The target was the phage virion morphogenesis protein from Methylobacterium.

Target sequence: MAVGIDFTLTQSDLRRLSKRLEGLISKAKNLSPFFDDSAAYMVNVVQNRIYRTKRGPDGQKWPKLSQTTIDIKGSSGILYQTGELGRSVHVDSQDRSGFIIVADAPYAGYMQNGVKKTGGFIKNKVVPARPFMGISERNIKVISKMLKDHMAGKTGSSMVTGAGGFE

Starting minibinder: MKIEELEELLFAIPISEQDDGDARRFIIRFSRSSVLEAVKQFMKEPAEKILEKAKNKKDREAVMKVLVKSEKELEKLLEK

Computed backbone of the complex, before any changes:
């Protein structure tokens, strides 16, 4: 117990550390529960932007909606519908490196990016962008918490408790 | 590890690889290296707690050997 021997590393300490690290590796071996949770979260985020907030991932409120018809050359026009757009949002695929979220409504791209007026294709109409696809800083914070919870052996609890986390 | 440090690691992940103007797919993809680095940060925490107490060079080397071995195992696992 001489000088500075308040702590002595034992073989039991090393075995506990090794076991703890093996547990973390085991959690990292199967990230599917984390991707399941974060994909479901992001679908809800995108749908919340469409149904409720009417704000993009950067927080900017969309221009006010009227019944907007987009006349495209060779088609009768496409009418935006909130319910159709929101129902079209889903997880298309998921693997060990992530997931893909899709919006299948035929006008989804025009909603996301807007349409600049062009000659006879769009009848002198400008369709402003109303972005709904994207990840915000708040979304990153929630997803980071989900990863932390997964590594700690918890399940989905942060998403349930994050009242403002769907922005 | 603090949430802020984790957010920095994940924030660097490219989110979209594909979009045009019609029917739209939006890709949220976490890079393997960013996830690997985040998990390595989780692994350092328990080892660092021991290192705060262990001043002996032999003891510190023993802890680091366990940590490095585990980090290599993680890298090997995630390459697949």
């Amino acid at each position: 117990m001489a000088v500075g021997i308040d702590f002595t590393l034992t073989q039991s300490d090393l075995r506990r550390l090794s076991k703890r690290l093996e547990g973390l590796i085991s959690k990292a071996k199967n990230l599917s529960p984390f991707f399941d949770d974060s994909a479901a979260y992001m679908v809800n985020v995108v749908q919340n932007r469409i149904y409720r907030t009417k704000r993009g991932p950067d927080g900017q409120k969309w221009p006010k909606l009227s019944q907007t018809t987009i006349d495209i050359k060779g088609s009768s026009g496409i009418l935006y519908q909130t319910g159709e757009l929101g129902r079209s949002v889903h997880v298309d695929s998921q693997d060990r490196s992530g997931f893909i979220i899709v919006a299948d409504a035929p006008y989804a791209g025009y909603m996301q990016n807007g349409v600049k007026k062009t000659g006879g294709f769009i009848k002198n109409k400008v369709v402003p962008a109303r972005p709904f696809m994207g990840i915000s800083e708040r979304n990153i914070k929630v997803i980071s918490k989900m990863l932390k919870d997964h590594m700690a052996g918890k399940t989905g609890s942060s998403m349930v408790t994050g009242a403002g986390g769907f922005e | 590890m603090k949430i802020e440090e984790l957010e920095e690691l994940l924030f660097a992940i490219p989110i979209s690889e594909q979009d045009d103007g019609d029917a739209r797919r939006f890709i949220i993809r976490f890079s393997r290296s960013s996830v690997l680095e985040a998990v390595k940060q989780f692994m350092k925490e328990p080892a660092e707690k021991i290192l705060e107490k262990a001043k002996n060079k032999k003891d510190r080397e023993a802890v680091m050997k366990v940590l490095v071995k585990s980090e290599k195992e993680l890298e090997k696992l995630l390459e697949k």

All structures and outcomes here were computed, by predicting each complex and assessing its interface, and none was measured.

The first variant, G21R, R24K, A54S and D59K in the binder, was predicted to bind about as well as the starting design, which remained the incumbent. Binder loop residue R24 had made a backbone hydrogen bond to target A103, which lysine only grazed. S54 lost target F7, and position 21 had no steady partner before or after. K59 left target L9 but formed a salt bridge with target D13, perhaps offsetting the losses.

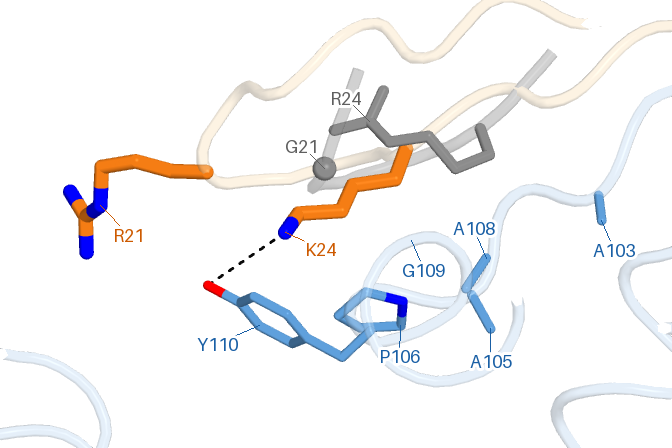
R24K and G21R near target A103, P106 and A108, with old side chains gray, new ones orange and target residues blue. Here and below, any dashes link polar atoms that lie close in one sampled model; some don't hold up in repeat predictions, and the text doesn't count them.

With I3K, F26L and P46Y, predicted affinity was maintained. On the binder's strand, L26 kept phenylalanine's backbone bond to target I101 and its contacts with target M133 and G134, suggesting that the aromatic ring was dispensable. In the second helix, Y46 lay against target L17 and R20, as proline had.

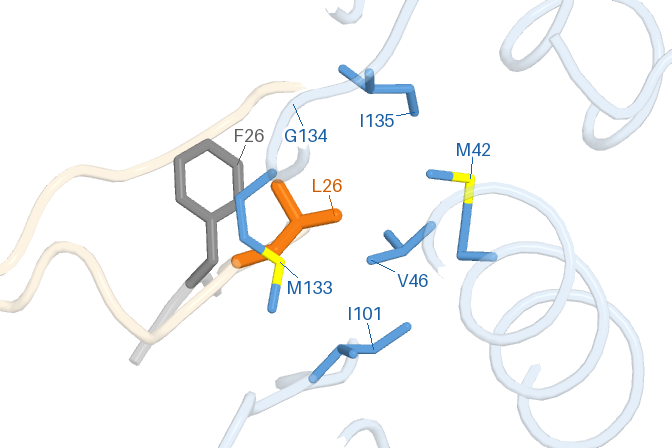
F26L beside target I101, M133 and G134.

The complex with the F30L, V39N and L78A variant was modelled as far weaker than the incumbent's. Strand residue 30 kept target F35 but traded target F99 and I143 for F34. In the second helix, N39 lost target A28 and set a polar amide against target M151. Either change could have weakened hydrophobic packing, but neither was tested alone.

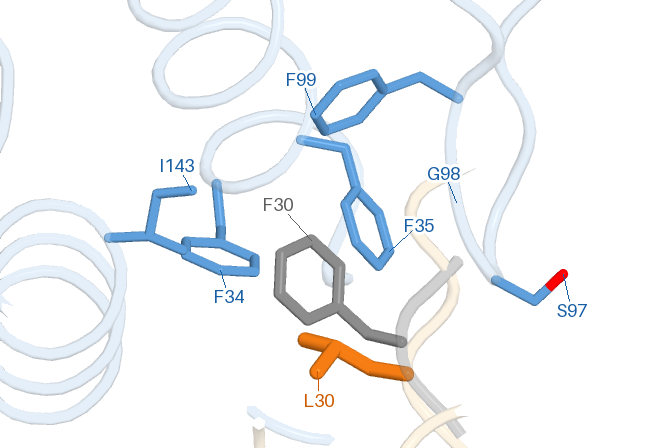
F30L among target F34, F35, F99 and I143.

The R24A, F42L and K80Q variant was predicted to bind about as well as the incumbent. A24 kept the backbone bond to target A103 and touched target A108, Q112 and F132, so arginine's charge seemed unnecessary. The smaller L42, in the second helix, retained target M151 but lost K148.

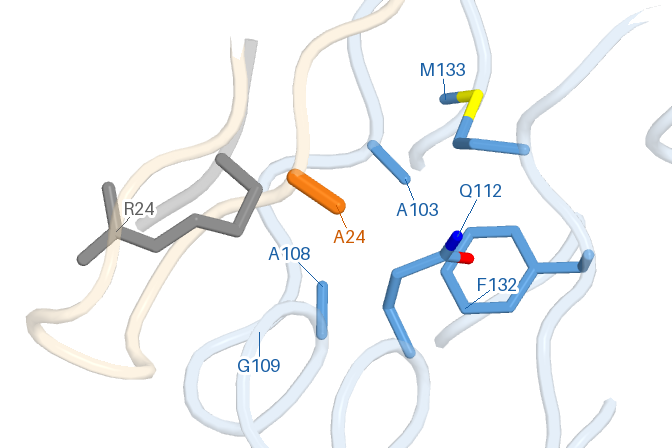
R24A near target A103, A108, Q112 and F132.

With I28E, F30I and K80L made, binding was likely to be comparable. Binder I28 had rested against target M42 and F99. Glutamate lay instead by target M133, G134 and I135, and its backbone bond moved from target F99 to I101. This slip in strand pairing may have spared the charge a greasy site. I30 still reached target F99 and I143.

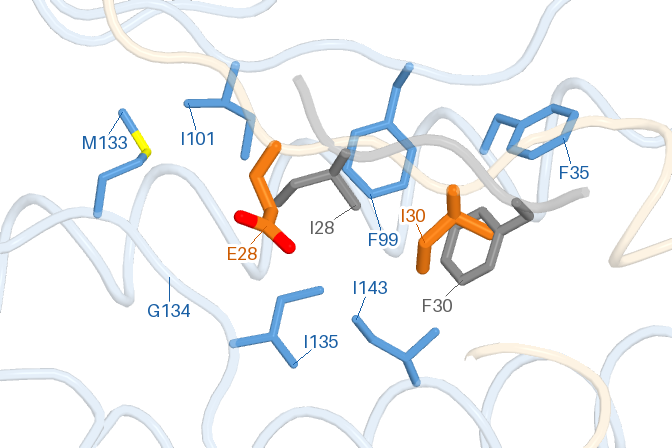
F30I and I28E with target F99, I101, M133 and I143.

Variant I15F, R24I, A62Y and L67I showed a loss in computed affinity. Binder loop residue 15 lost its contact with target I135, while I24 kept the backbone bond to target A103 and Y62 stayed on target L14. Binder R29 and F30 both lost hydrogen bonds to target S97, so a loosened strand end may have contributed.

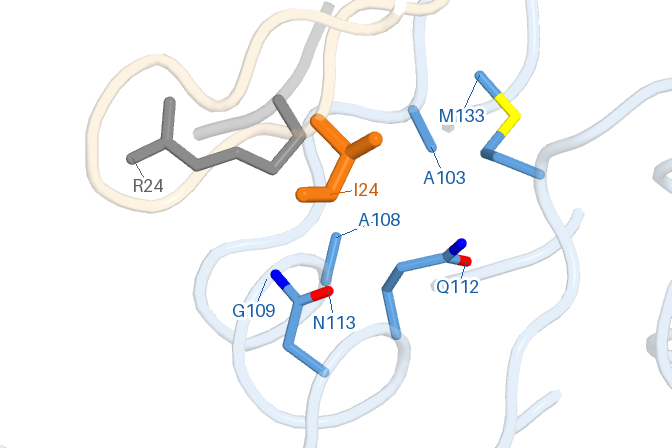
R24I beside target A103, G109, Q112 and M133.

Set against the incumbent, the D22Y, R24S and R29Q variant was predicted to bind about the same. Y22 gave the binder's loop a contact with target P106, and S24 preserved the backbone bond to target A103. Q29 gave up a salt bridge with target D95, which was apparently either minor or compensated.

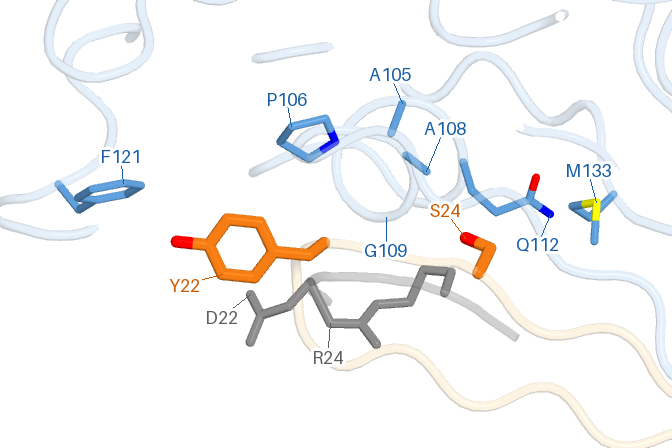
R24S and D22Y near target P106, A108 and Q112.

Next came I28L, A47I and V66N, and predicted affinity worsened greatly. The binder shifted, and L28 kept target F99 but lost M42. In the helices, I47 only brushed target L17, where alanine had sat, and N66 kept that leucine but lost target S18. Binder P46 and V63 also lost target contacts, suggesting a poorer fit along the target's leucine-rich helix.

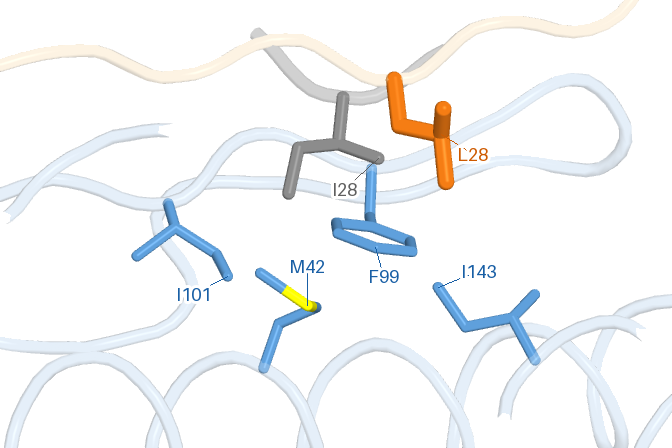
I28L among target M42, F99, I101 and I143.

The F26N, I28T, D59M and V63A variant formed a looser predicted complex than the incumbent. The strand slid, pairing N26 with target A103 and T28 with target I101, while binder F30 lost target F35 and its bond to S97. In the third helix, positions 59 and 63 both let go of target L9. Reduced hydrophobic contact in either region could have been responsible.

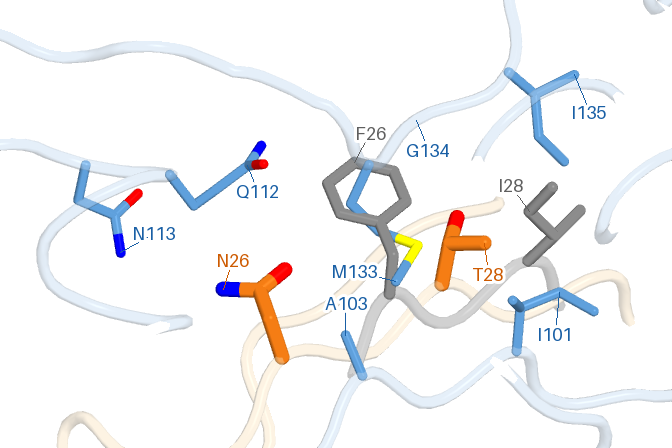
F26N and I28T near target I101, A103 and M133, with the old binder laid onto the new pose.

The L10Q, R29E, I50T and L77M variant was expected to bind about as well as the incumbent. Q10 lost target S144 and L147, E29 lost the salt bridge to target D95, and T50 lost target F7. In possible compensation, the longer M77 reached target I25 and A28 as well as K29, and binder K53 paired with target D13.

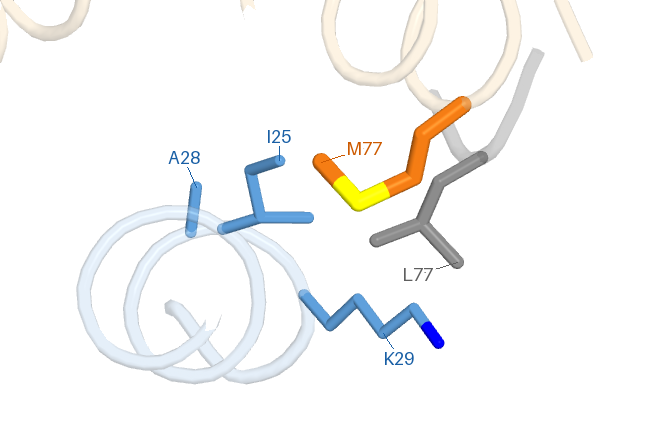
L77M against target I25, A28 and K29.

Given E7Q, R25E, I28T and A47V, binding was likely to be similar to the incumbent's. Reversing the charge at binder position 25 removed a salt bridge with target D92. The pose shifted, and T28 left target M42 and F99 to bond with the backbone of I101. The contacts did not explain why these losses cost so little.

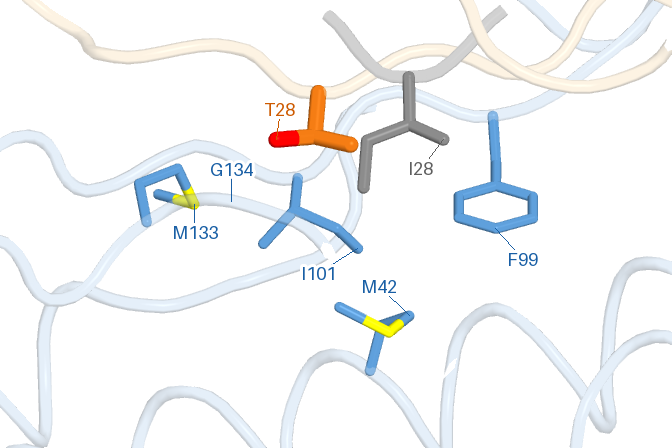
I28T with target M42, F99 and I101.

Variant L6M, F26L and P46A showed a gain in computed affinity and became the incumbent. M6 lost target S144, L26 kept its backbone bond to target I101, and A46 only skimmed target L17 and R20, where proline had rested. Binder K53 gained a salt bridge to target D13, and binder L74 met target I25. Alanine suits a helix better than proline and may have relaxed the second helix. However, F26L with P46Y had brought no gain, so removing proline was not a complete explanation.

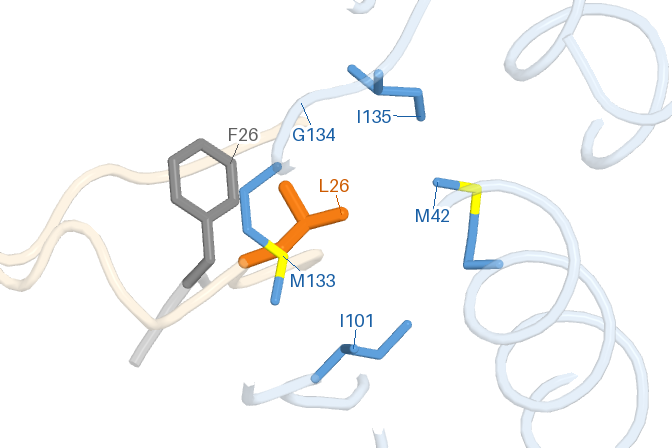
F26L near target M42, I101 and G134.

Compared with this new incumbent, the A12S, E73D and L78I variant was predicted to bind about equally and was not kept. Loop residue S12 made only glancing contact with target I140 and S144, while the shorter D73 drew back from target I25. A new salt bridge between binder E8 and target K145 brought no evident net benefit.

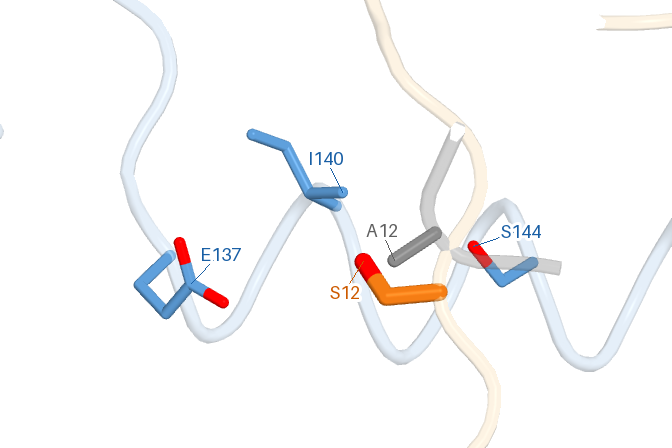
A12S near target E137, I140 and S144.

On replacement with F11L, A38E, F42Y and A46V, predicted affinity worsened. Binder F42 had touched target L24, K148 and M151, but tyrosine kept only L24, perhaps because its hydroxyl suited that largely nonpolar patch poorly. L11 gained contact with target K148, E38 had no steady partner, and V46 scarcely reached target L17. Binder V39 and M43 also lost hydrophobic contacts.

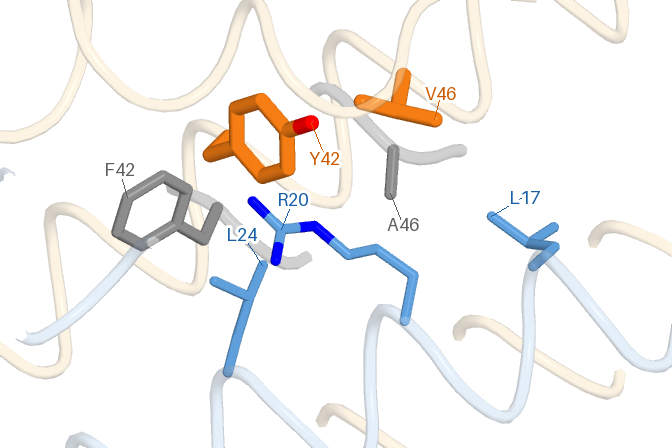
F42Y and A46V by target L17, R20 and L24, with the old binder laid onto the new pose.

The complex with the M6T, F30L, K49E and V66E variant was modelled as tighter, making this variant the incumbent. E49 formed a salt bridge with target R20, where lysine had offered a like charge and no steady contact. E66 exchanged packing against target L17 and S18 for a hydrogen bond to S18, while T6 had no steady partner.

The strand also moved. L30 nestled among target F34, F35 and F99, its backbone bond passing from target S97 to F99, and binder L26 now paired with target A103. F30L had earlier been part of a large predicted loss, so its effect may have depended on the accompanying replacements. No single one could be credited here.

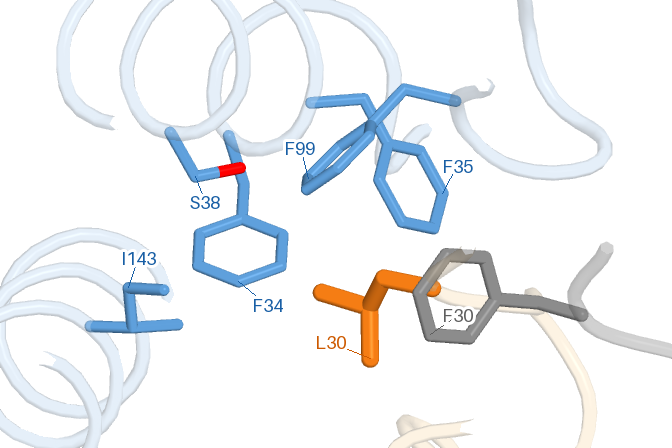
F30L among target F34, F35 and F99, with the old binder laid onto the new pose.

The L26Y, F42Y, D59Y and E66F variant was predicted to bind far worse. In a shifted pose, Y26 kept its backbone bond but lost target A108, G109 and F132. Y42 left target L147, K148 and M151 and hydrogen-bonded to target R20, whose salt bridge with binder E49 disappeared. F66 could not keep the hydrogen bond to target S18. A new one from Y59 to target D13 evidently did not make up the difference.

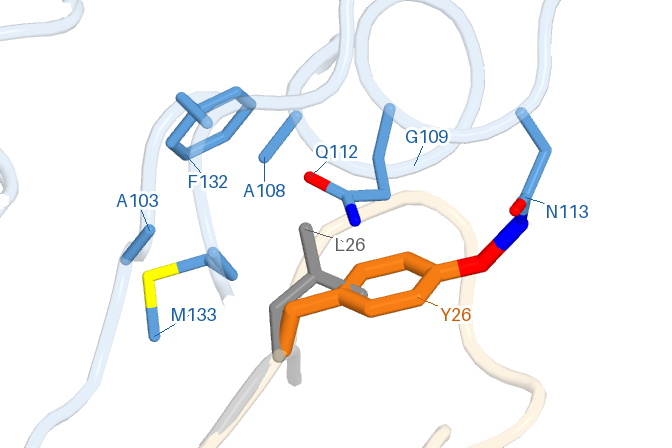
L26Y beside target A103, Q112, F132 and M133.

With P14H, L26V, A62Y and S70V made, binding was likely to be far poorer. The shorter, branched V26 lost target G109 and F132, and binder M43 lost target I25, which V70 now touched. H14 had no steady partner, and Y62 stayed on target L14. These modest changes did not fully explain so large a drop.

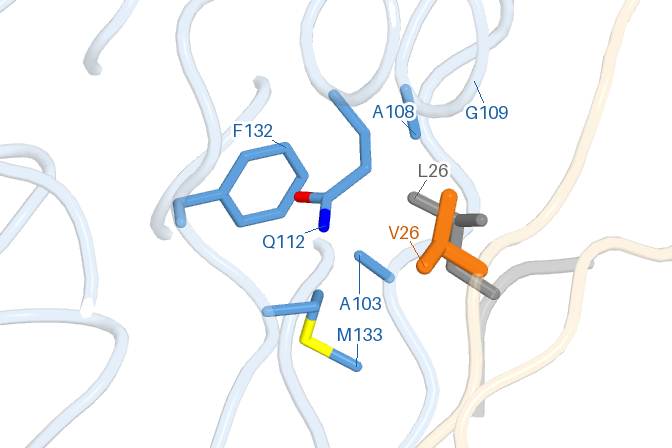
L26V near target A103, A108, G109 and F132.

The best design overall came from the M6T, F30L, K49E and V66E variant. Relative to the start it carried L6T, F26L, F30L, P46A, K49E and V66E, and it was predicted to bind far better, with a confidently modelled interface.

Final sequence: MKIEETEELLFAIPISEQDDGDARRLIIRLSRSSVLEAVKQFMKEAAEEILEKAKNKKDREAVMKELVKSEKELEKLLEK

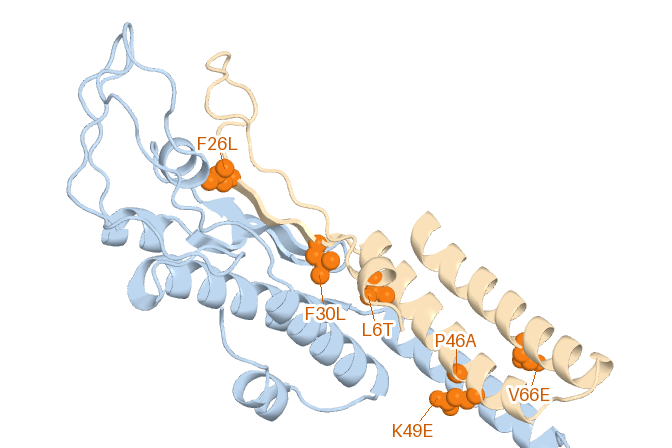
The final complex, with the target pale blue, the binder pale orange and side chains that differ from the start as orange spheres.

The predictions favored a binder that paired a strand with the target's own, through backbone bonds from binder positions 26, 28, 30 and 32 to target A103, I101, F99 and S97. Leucine at 26 and 30 and isoleucine at 28 supplied the hydrophobic contact. Sliding toward this pairing was not sufficient, since variants with polar residues at 28 did so without gain.

Along the binder's helices, the favored design used nonpolar V35, V39 and F42 against the target's F34, L147 and M151 patch, and M43, I50 and A62 against target L14, L17, L21, L24 and I25. Its polar partners included binder R25 for target D92, E49 for target R20 and E66 for target S18. Binder position 24 tolerated several side chains.

The predictions disfavored variants with tyrosine at binder position 42 or 62, asparagine at 39 or 66, or asparagine, valine or tyrosine at 26. Each came with other replacements, so these were choices to avoid provisionally, as none was isolated as a cause.